User: The target is a bacterial ThiS family protein.

Target sequence: MPTVHFTANLQRHVACPTTTVEGATVGEVLAAVFDQNPRLRGYVLDEQGAVRKHMNVFVDGQQIRDRVGLGDAVTPASEIYVIQALSGG

Starting nanobody, numbered sequentially along the chain: QWQLVESGGGLVQAGGSLRLSCTASGFTHSIVLRAWYRQTAGNEREWVAFIDEEGGTIYAKSVKGRFTISRDNAKNTVYLQMNSLKPEDTAVYYCATRTYDEDEDEYDAYWGQGTPVTVSS

The predicted pose of the binder on its target:
């Protein structure tokens, strides 16, 4: 099962510990994460379901290419990083 | 004008250590992420580690436990301490910086020139 990591900056707003979930695409993985942690969705996705502009999602060190459809492939060995890039300091 | 100045690379025997440095200057937008990548000939750049502005760190599996990313905010410098080096770590190491332009709601990535690291067996 792919592993999803969150940086400390995001964790200040909502508890989102490192977790493993099933999924073959970024969209499937994020949906599974949000099923476990519904408050997190609004911090990561906009109202249209796209990754918010100040959020970055990486799969195995590469930024995803499909921020709207979330179709980037993931594998069971994948490390997924959800990073809030907005900094208050 | 912005700069990313890398140093600390070189030739080292397997099992040895090196510390890379990257000093950032001249950026007009907030720096939100600093990272190290590496590249071998004929391959895409491979992510190694990143550090966010609050000090949160994440490492690639291949280097976790051997490499440490850190920063000195007073010097606007990030470091990569590389211990227990293996020949497989031979690459050109690039410092990377991401900025966020709040007015344009855009992220940009900036890359250093690269510092070669060779780990001999």
């Amino acid at each position: 099962m792919p592993t999803v990591h969150f940086t400390a900056n995001l964790q200040r707003h909502v508890a989102c510990p490192t977790t493993t979930v099933e999924g073959a695409t970024v969209g499937e993985v994020l949906a599974a994460v949000f099923d476990q942690n519904p408050r997190l969705r609004g911090y990561v996705l906009d109202e249209q379901g796209a990754v918010r502009k100040h959020m970055n999602v990486f799969v195995d060190g590469q930024q995803i290419r499909d921020r709207v459809g979330l179709g980037d492939a993931v594998t069971p060995a994948s490390e997924i990083y959800v990073i809030q890039a907005l900094s208050g300091g | 004008q912005w700069q990313l100045v890398e140093s600390g690379g070189g030739l080292v025997q397997a099992g040895g250590s090196l510390r890379l440095s990257c000093t950032a200057s001249g950026f007009t937008h907030s720096i939100v992420l600093r990272a190290w990548y590496r590249q071998t000939a004929g391959n895409e750049r491979e992510w190694v580690a990143f550090i966010d502005e609050e000090g949160g760190t994440i490492y690639a599996k291949s280097v976790k436990g051997r490499f440490t990313i850190s920063r000195d905010n007073a010097k606007n410098t990030v470091y990569l301490q590389m211990n227990s080096l293996k020949p497989e770590d031979t690459a050109v190491y690039y410092c990377a910086t991401r900025t966020y332009d709040e007015d344009e709601d855009e992220y940009d990535a900036y890359w250093g020139q690269g510092t070669p690291v060779t780990v001999s067996s």

All structures and binding effects discussed here are computed predictions, with none measured in a laboratory.

The first step is Asp105Gly in the binder's CDR3, where the aspartate rests against the target's Lys53. What happens?

Advisor: Predicted affinity decreases, so the starting design remains the reference. The variant cannot be placed reliably on the target, which leaves its contacts unknown. Glycine removes a negative charge beside the lysine and may also loosen the loop.

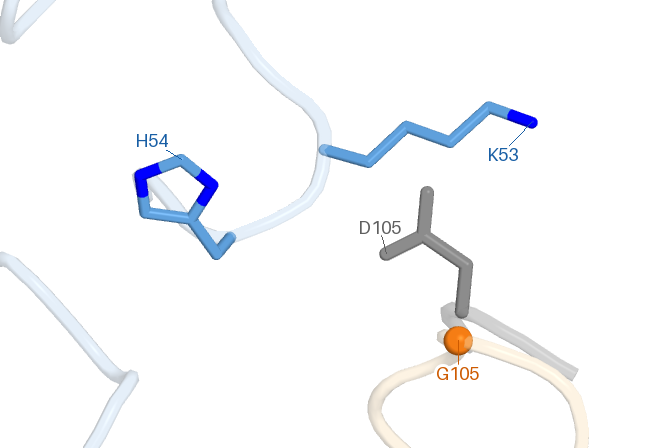
Asp105Gly overlaid on the reference pose, with the old side chain in gray, the new residue in orange, and target Lys53 and His54 in blue. The close-ups each come from a single predicted structure, whose polar contacts are dashed; the description keeps to bonds found in a majority of the models.

User: What about Asp105Glu, at the same position beside target Lys53?

Advisor: This is a better predicted binder and becomes the reference. Glu105 still lies against Lys53, and its extra methylene may bring the acid within easier reach of the positive charge. Contacts also change around binder Trp47, Phe50 and Glu54, so the benefit may not be entirely local.

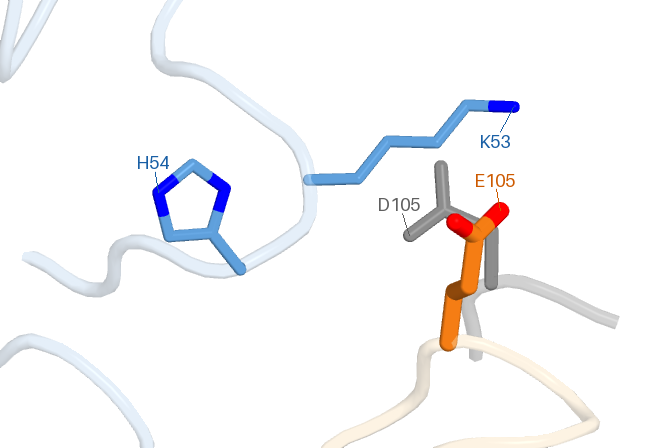
Asp105Glu, with target Lys53 and His54.

User: Binder Ile31, in CDR1, has no consistent contact with the target. How does Ile31Tyr fare?

Advisor: It is expected to reduce affinity, and Ile31 stays. The tyrosine only grazes target Leu86, so it seems to add bulk without finding a useful surface.

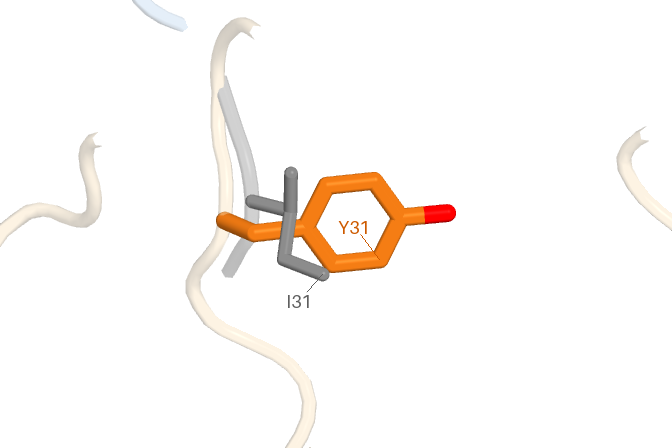
Ile31Tyr, with the reference binder overlaid on the new pose and no target residue near enough to show.

User: Thr99 in CDR3 also lacks a regular partner on the target. What does Thr99Arg do?

Advisor: Predicted affinity decreases sharply, and the mutation is dropped. No dependable binding arrangement emerges, so contacts cannot explain the loss. One possibility is that a long, charged side chain disturbs the shape of CDR3.

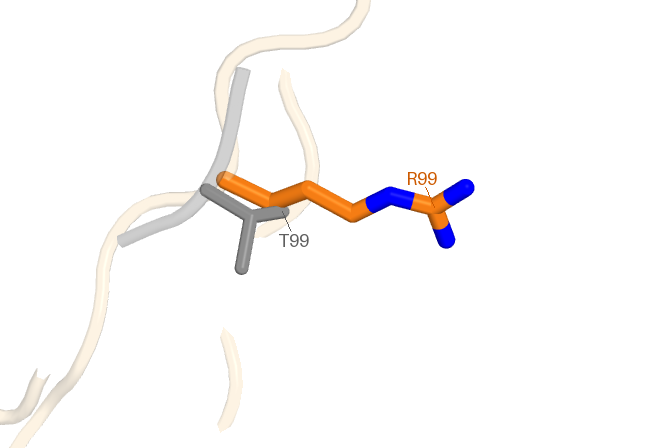
Thr99Arg overlaid on the reference pose, with no target residue close enough to draw.

User: Next door, binder Arg98 lies against the target's Phe58. What follows from Arg98Leu?

Advisor: Predicted affinity increases, and Leu98 joins Glu105 in the reference. The leucine meets the same Phe58, on a target strand. A compact nonpolar side chain probably suits this aromatic surface, avoiding the cost of partly burying a charge.

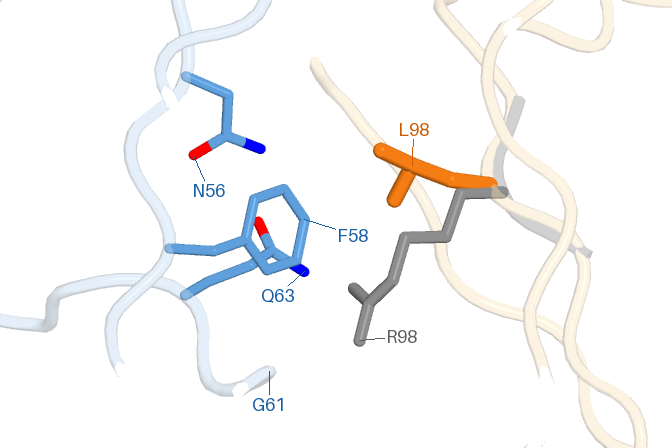
Arg98Leu, with target Asn56, Phe58, Gly61 and Gln63.

User: And Arg34Lys in CDR1, where the arginine makes no lasting target contact?

Advisor: Predicted affinity is essentially unchanged, so the reference keeps Arg34. Lysine finds no steady partner either, although binder Val32 loses touch with target Ile83. Exchanging positive residues outside the contact surface appears to matter little.

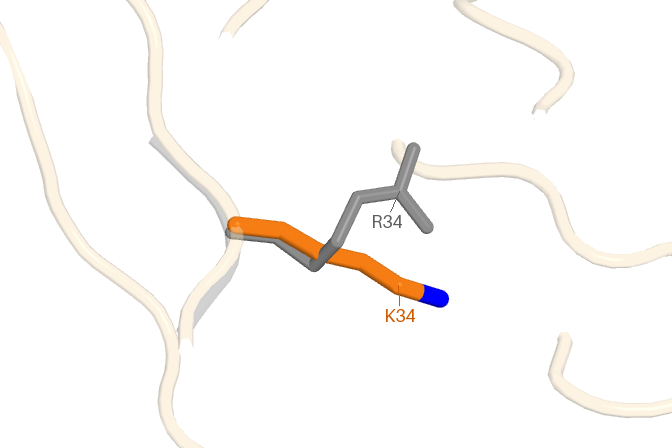
Arg34Lys, with no target residue near enough to show.

User: Leu33 in CDR1 sits against the target's Phe58, Tyr81 and Ile83. What is the effect of Leu33Glu?

Advisor: The variant is a far poorer predicted binder, and Leu33 is retained. The nanobody adopts a different pose, with Glu33 merely brushing target Thr7 and Gln84. The three strand residues that meet leucine form a hydrophobic patch, which likely offers a carboxylate nothing in return for shedding its water.

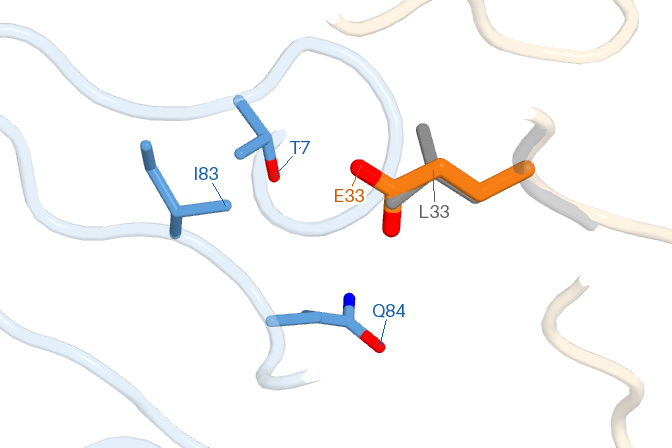
Leu33Glu, with the reference binder overlaid on the new pose beside target Thr7, Ile83 and Gln84.

User: Tyr100 in CDR3 contacts target His54 and Ala85. How does Tyr100His compare?

Advisor: It is expected to reduce affinity greatly, so tyrosine stays. The binder shifts, leaving His100 in only glancing contact with target His13. Binder Phe50 picks up target Ile83, but binder Val32 loses that residue, and binder Leu33 parts from target Phe58 and Tyr81. The smaller, more polar ring may be unable to hold CDR3 in place.

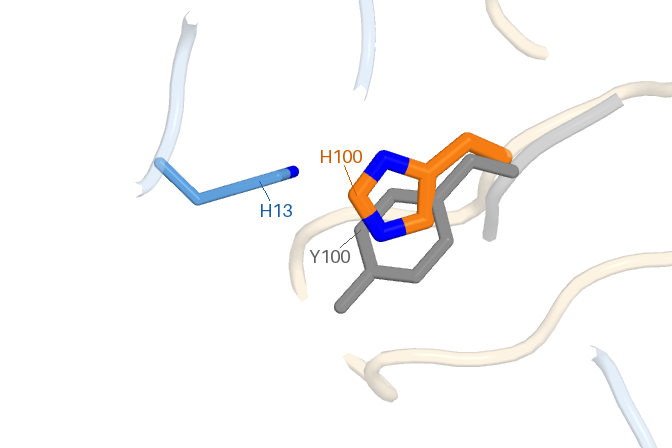
Tyr100His, with the reference binder overlaid on the new pose beside target His13.

User: Tyr107 in CDR3 lies against target His54, Met55, Asn56 and Ala85, and hydrogen bonds to the backbones of His54 and Ala85. What about Tyr107Phe?

Advisor: This mutation is expected to enhance affinity and is carried into the reference. Phe107 keeps the same packing partners without the hydrogen bonds, while binder Lys61 gains a salt bridge to target Glu79. The ring seems to be what counts, and the hydroxyl's bonds may not repay the cost of taking it out of water.

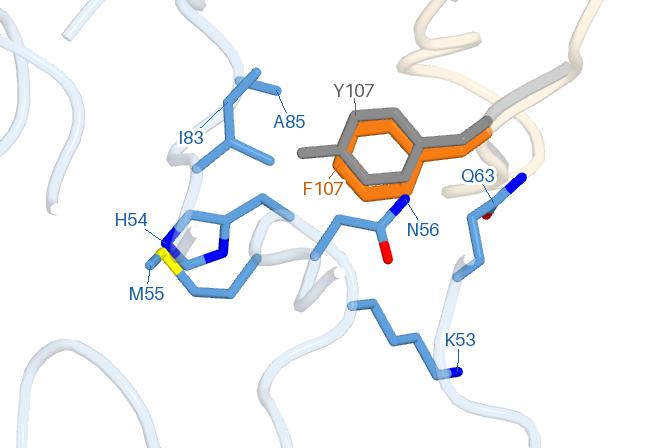
Tyr107Phe, with target residues including His54, Met55, Asn56 and Ala85.

User: In CDR2, Phe50 touches the target's Phe58, Gly61 and Tyr81. What comes of Phe50Val?

Advisor: There is a large decrease in predicted affinity, and Phe50 remains. Valine reaches only Tyr81. Binder Leu33 also loses target Phe58, and binder Asp52 loses its hydrogen bond to target Tyr81. The large ring probably both covers the patch and supports neighboring contacts.

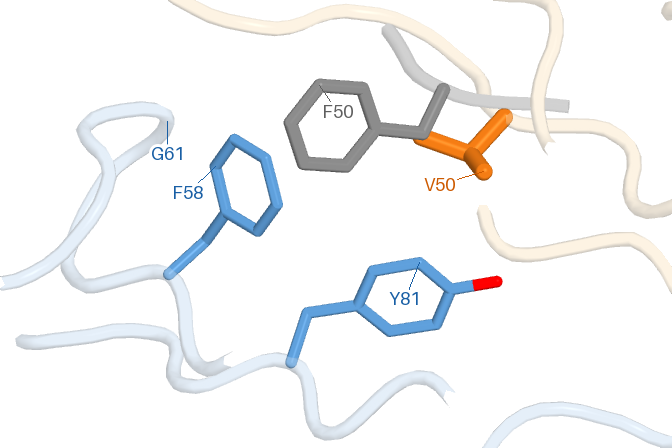
Phe50Val, with target Phe58, Gly61 and Tyr81.

User: Ser30 in CDR1 has no stable target contact. Does Ser30Pro change anything?

Advisor: The two are comparable predicted binders, so the reference stands. Proline makes no stable contact either. The salt bridge from binder Lys61 to target Glu79 disappears, as does the contact of binder Glu102 with target Ser87, suggesting that neither is essential.

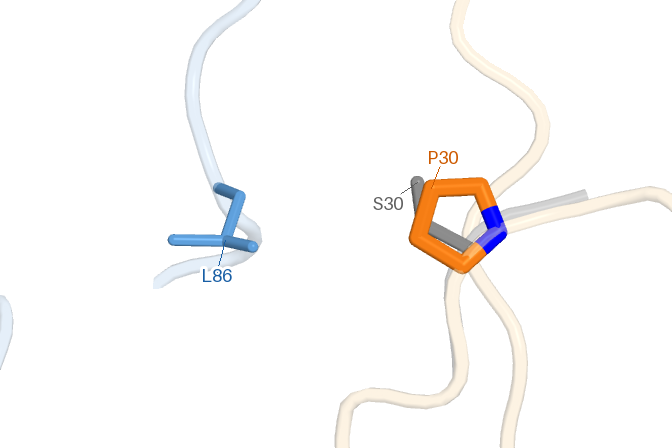
Ser30Pro, with target Leu86.

User: Glu54 in CDR2 meets Ala8 and Asn9 on a target helix and forms a salt bridge with its Arg12. What happens with Glu54Trp?

Advisor: Predicted affinity stays about level, and Glu54 is kept. Tryptophan lies along target Thr7, Ala8 and Asn9 without the salt bridge, and binder Glu53 loses target Leu86. The broader packing may roughly offset the lost charge pair.

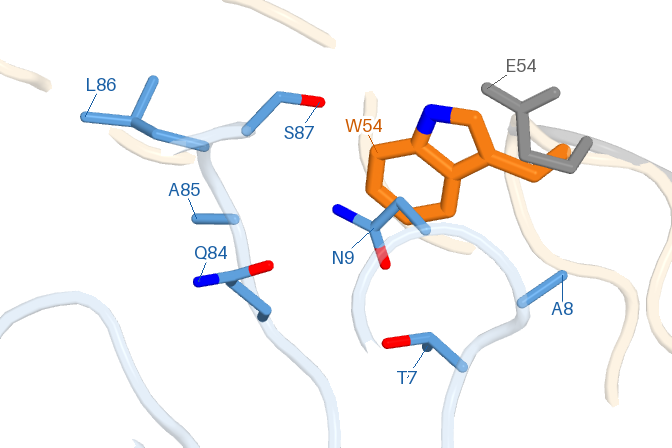
Glu54Trp, with target residues including Thr7, Ala8, Asn9 and Leu86.

User: Binder Phe107 rests on target His54, Met55, Asn56 and Ala85. How does Phe107Trp do?

Advisor: No clear change in affinity is expected, so Phe107 stays. Tryptophan keeps those partners and hydrogen bonds to the backbone of target Lys53. Binder Glu102 gains a hydrogen bond to the backbone of target Gly88, while binder Lys61 loses its salt bridge. The site apparently accepts a larger ring without rewarding it.

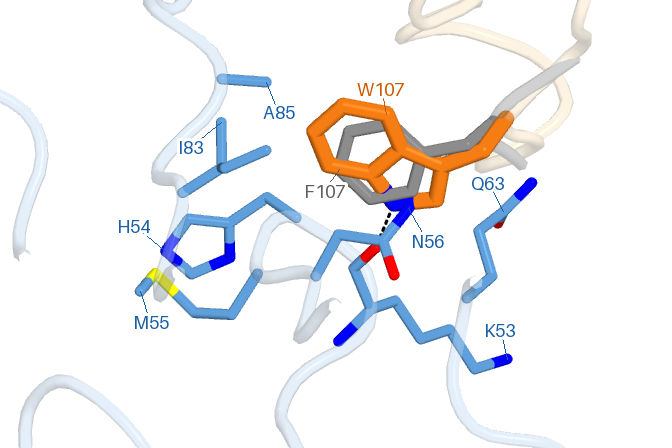
Phe107Trp, with target residues including Lys53, His54, Met55, Asn56 and Ala85.

User: Binder Tyr100 now touches target Lys53, His54 and Ala85. What about Tyr100Phe?

Advisor: It is a similar predicted binder, and the reference keeps tyrosine. Phenylalanine meets the same residues, which suggests that the hydroxyl contributes little.

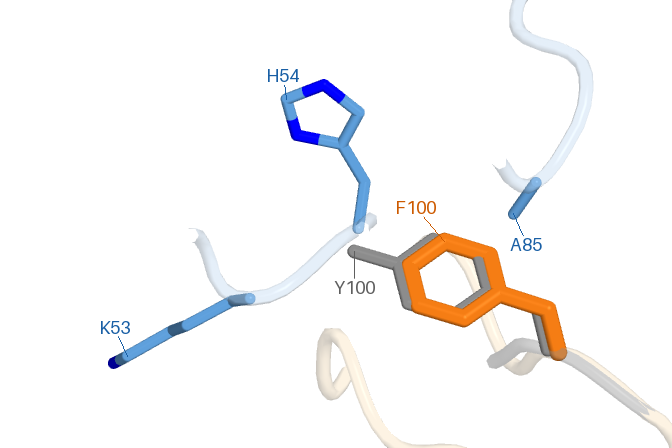
Tyr100Phe, with target Lys53, His54 and Ala85.

User: And Tyr100Asn, replacing that same ring against target Lys53, His54 and Ala85?

Advisor: Predicted affinity decreases steeply, so asparagine is not adopted. It retains only Ala85. This short, polar side chain probably cannot span the surface that the ring covers.

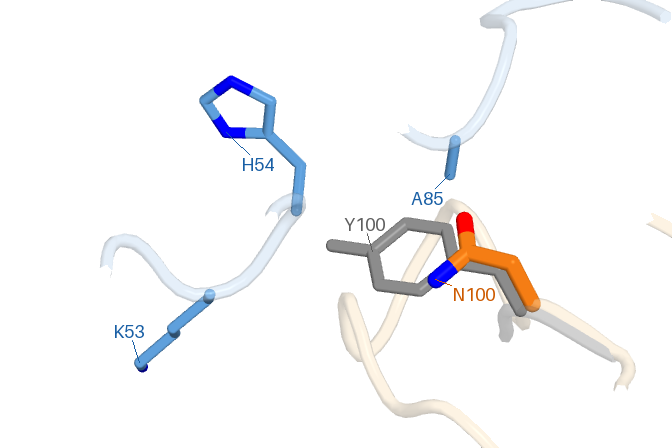
Tyr100Asn, with target Lys53, His54 and Ala85.

User: Glu53 in CDR2 leans on the target's Leu86. What does Glu53Leu give?

Advisor: Expected affinity is much the same, and Glu53 remains. Despite its nonpolar character, the new leucine settles on neither Leu86 nor any other target residue. The original contact with this target loop seems to be worth little.

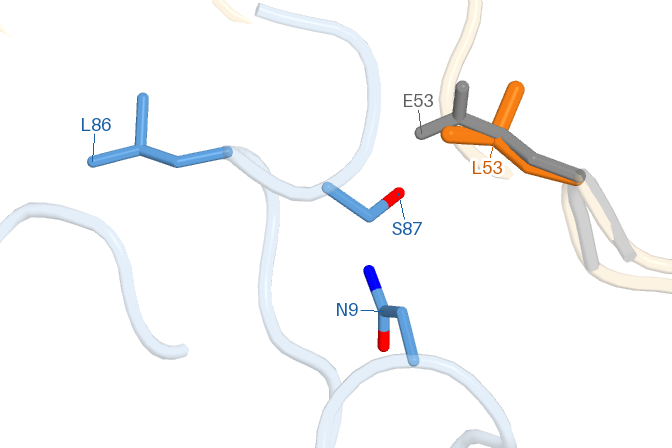
Glu53Leu, with target Asn9, Leu86 and Ser87.

User: Returning to binder Tyr100 and its target partners Lys53, His54 and Ala85, how does Tyr100Val fare?

Advisor: It makes a much poorer predicted binder, leaving the reference as it is. Valine touches only Ala85. Binder Val32 also loses target Ile83 and Ala85, and binder Glu102 loses target Ser87. Taken with histidine, asparagine and phenylalanine, this suggests that the position needs both the reach and the nonpolar face of a benzene ring.

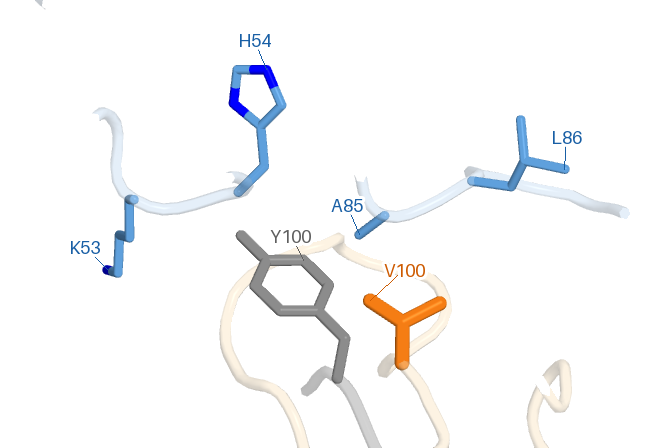
Tyr100Val, with target Lys53, His54, Ala85 and Leu86.

User: Ile58 in CDR2 contacts target His5 and Tyr81. What is the result of Ile58Leu?

Advisor: Predicted affinity holds roughly steady, and isoleucine is kept. Leucine reaches the same strand residues, although binder Leu33 loses target Tyr81. Either branched shape appears to fit.

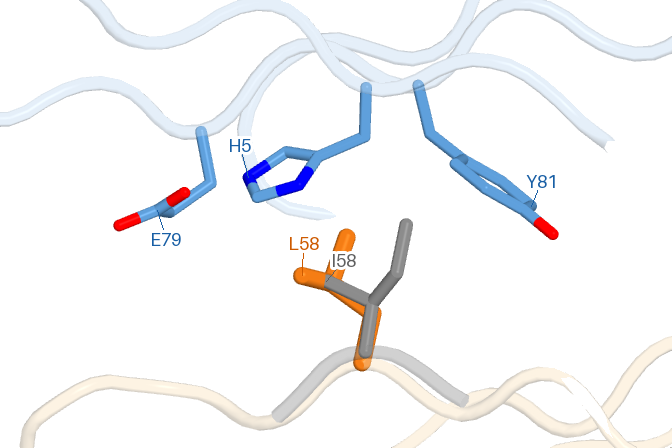
Ile58Leu, with target His5, Glu79 and Tyr81.

User: Val32 in CDR1 sits against target Ile83 and Ala85. What about Val32Ala?

Advisor: The mutation is expected to reduce affinity, so Val32 stays. Alanine scarcely reaches Ile83 and loses Ala85, probably leaving this edge of the hydrophobic patch underfilled.

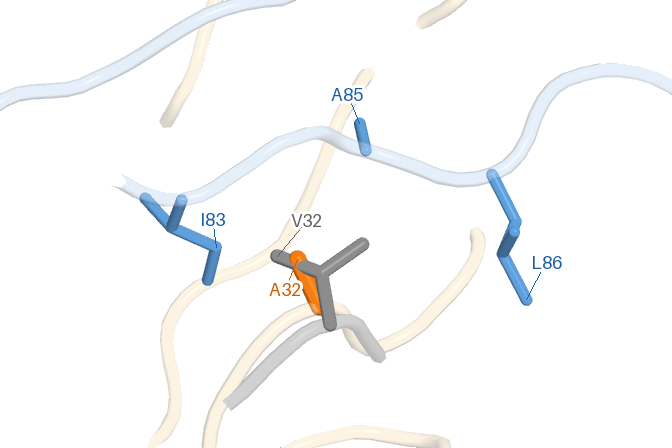
Val32Ala, with target Ile83, Ala85 and Leu86.

User: Which design comes out best overall?

Advisor: The reference carrying Arg98Leu, Asp105Glu and Tyr107Phe, all in CDR3. It is a far better predicted binder than the starting nanobody, and its interface is modelled with confidence.

Its sequence is: QWQLVESGGGLVQAGGSLRLSCTASGFTHSIVLRAWYRQTAGNEREWVAFIDEEGGTIYAKSVKGRFTISRDNAKNTVYLQMNSLKPEDTAVYYCATLTYDEDEEEFDAYWGQGTPVTVSS

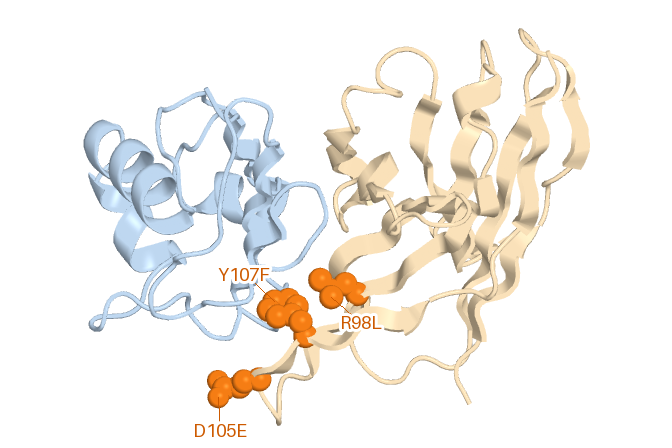
The final complex, with the target in pale blue, the binder in pale orange, and the side chains from Arg98Leu, Asp105Glu and Tyr107Phe as orange spheres.

User: What does this target want from a binder?

Advisor: The predictions favor nonpolar cover for the target's strand residues Phe58, Tyr81 and Ile83. The binder supplies it through aliphatic side chains at Val32, Leu33, Ile58 and Leu98, and an aromatic ring at Phe50.

Around target His54 and Ala85, they favor aromatic rings from CDR3: tyrosine or phenylalanine at binder position 100, and phenylalanine or tryptophan at 107. At binder position 105, glutamate is preferred to aspartate or glycine, and in the final model it forms a salt bridge with target Lys53. Binder positions 30, 34, 53 and 54 tolerate the one substitution tried at each, with no predicted gain.

The predictions argue against putting charge on the hydrophobic patch from binder positions 33 or 98, and against shrinking Val32, Phe50 or Tyr100. They also disfavor tyrosine at 31 and arginine at 99, so a binder position without steady target contacts is not necessarily free to take a larger side chain.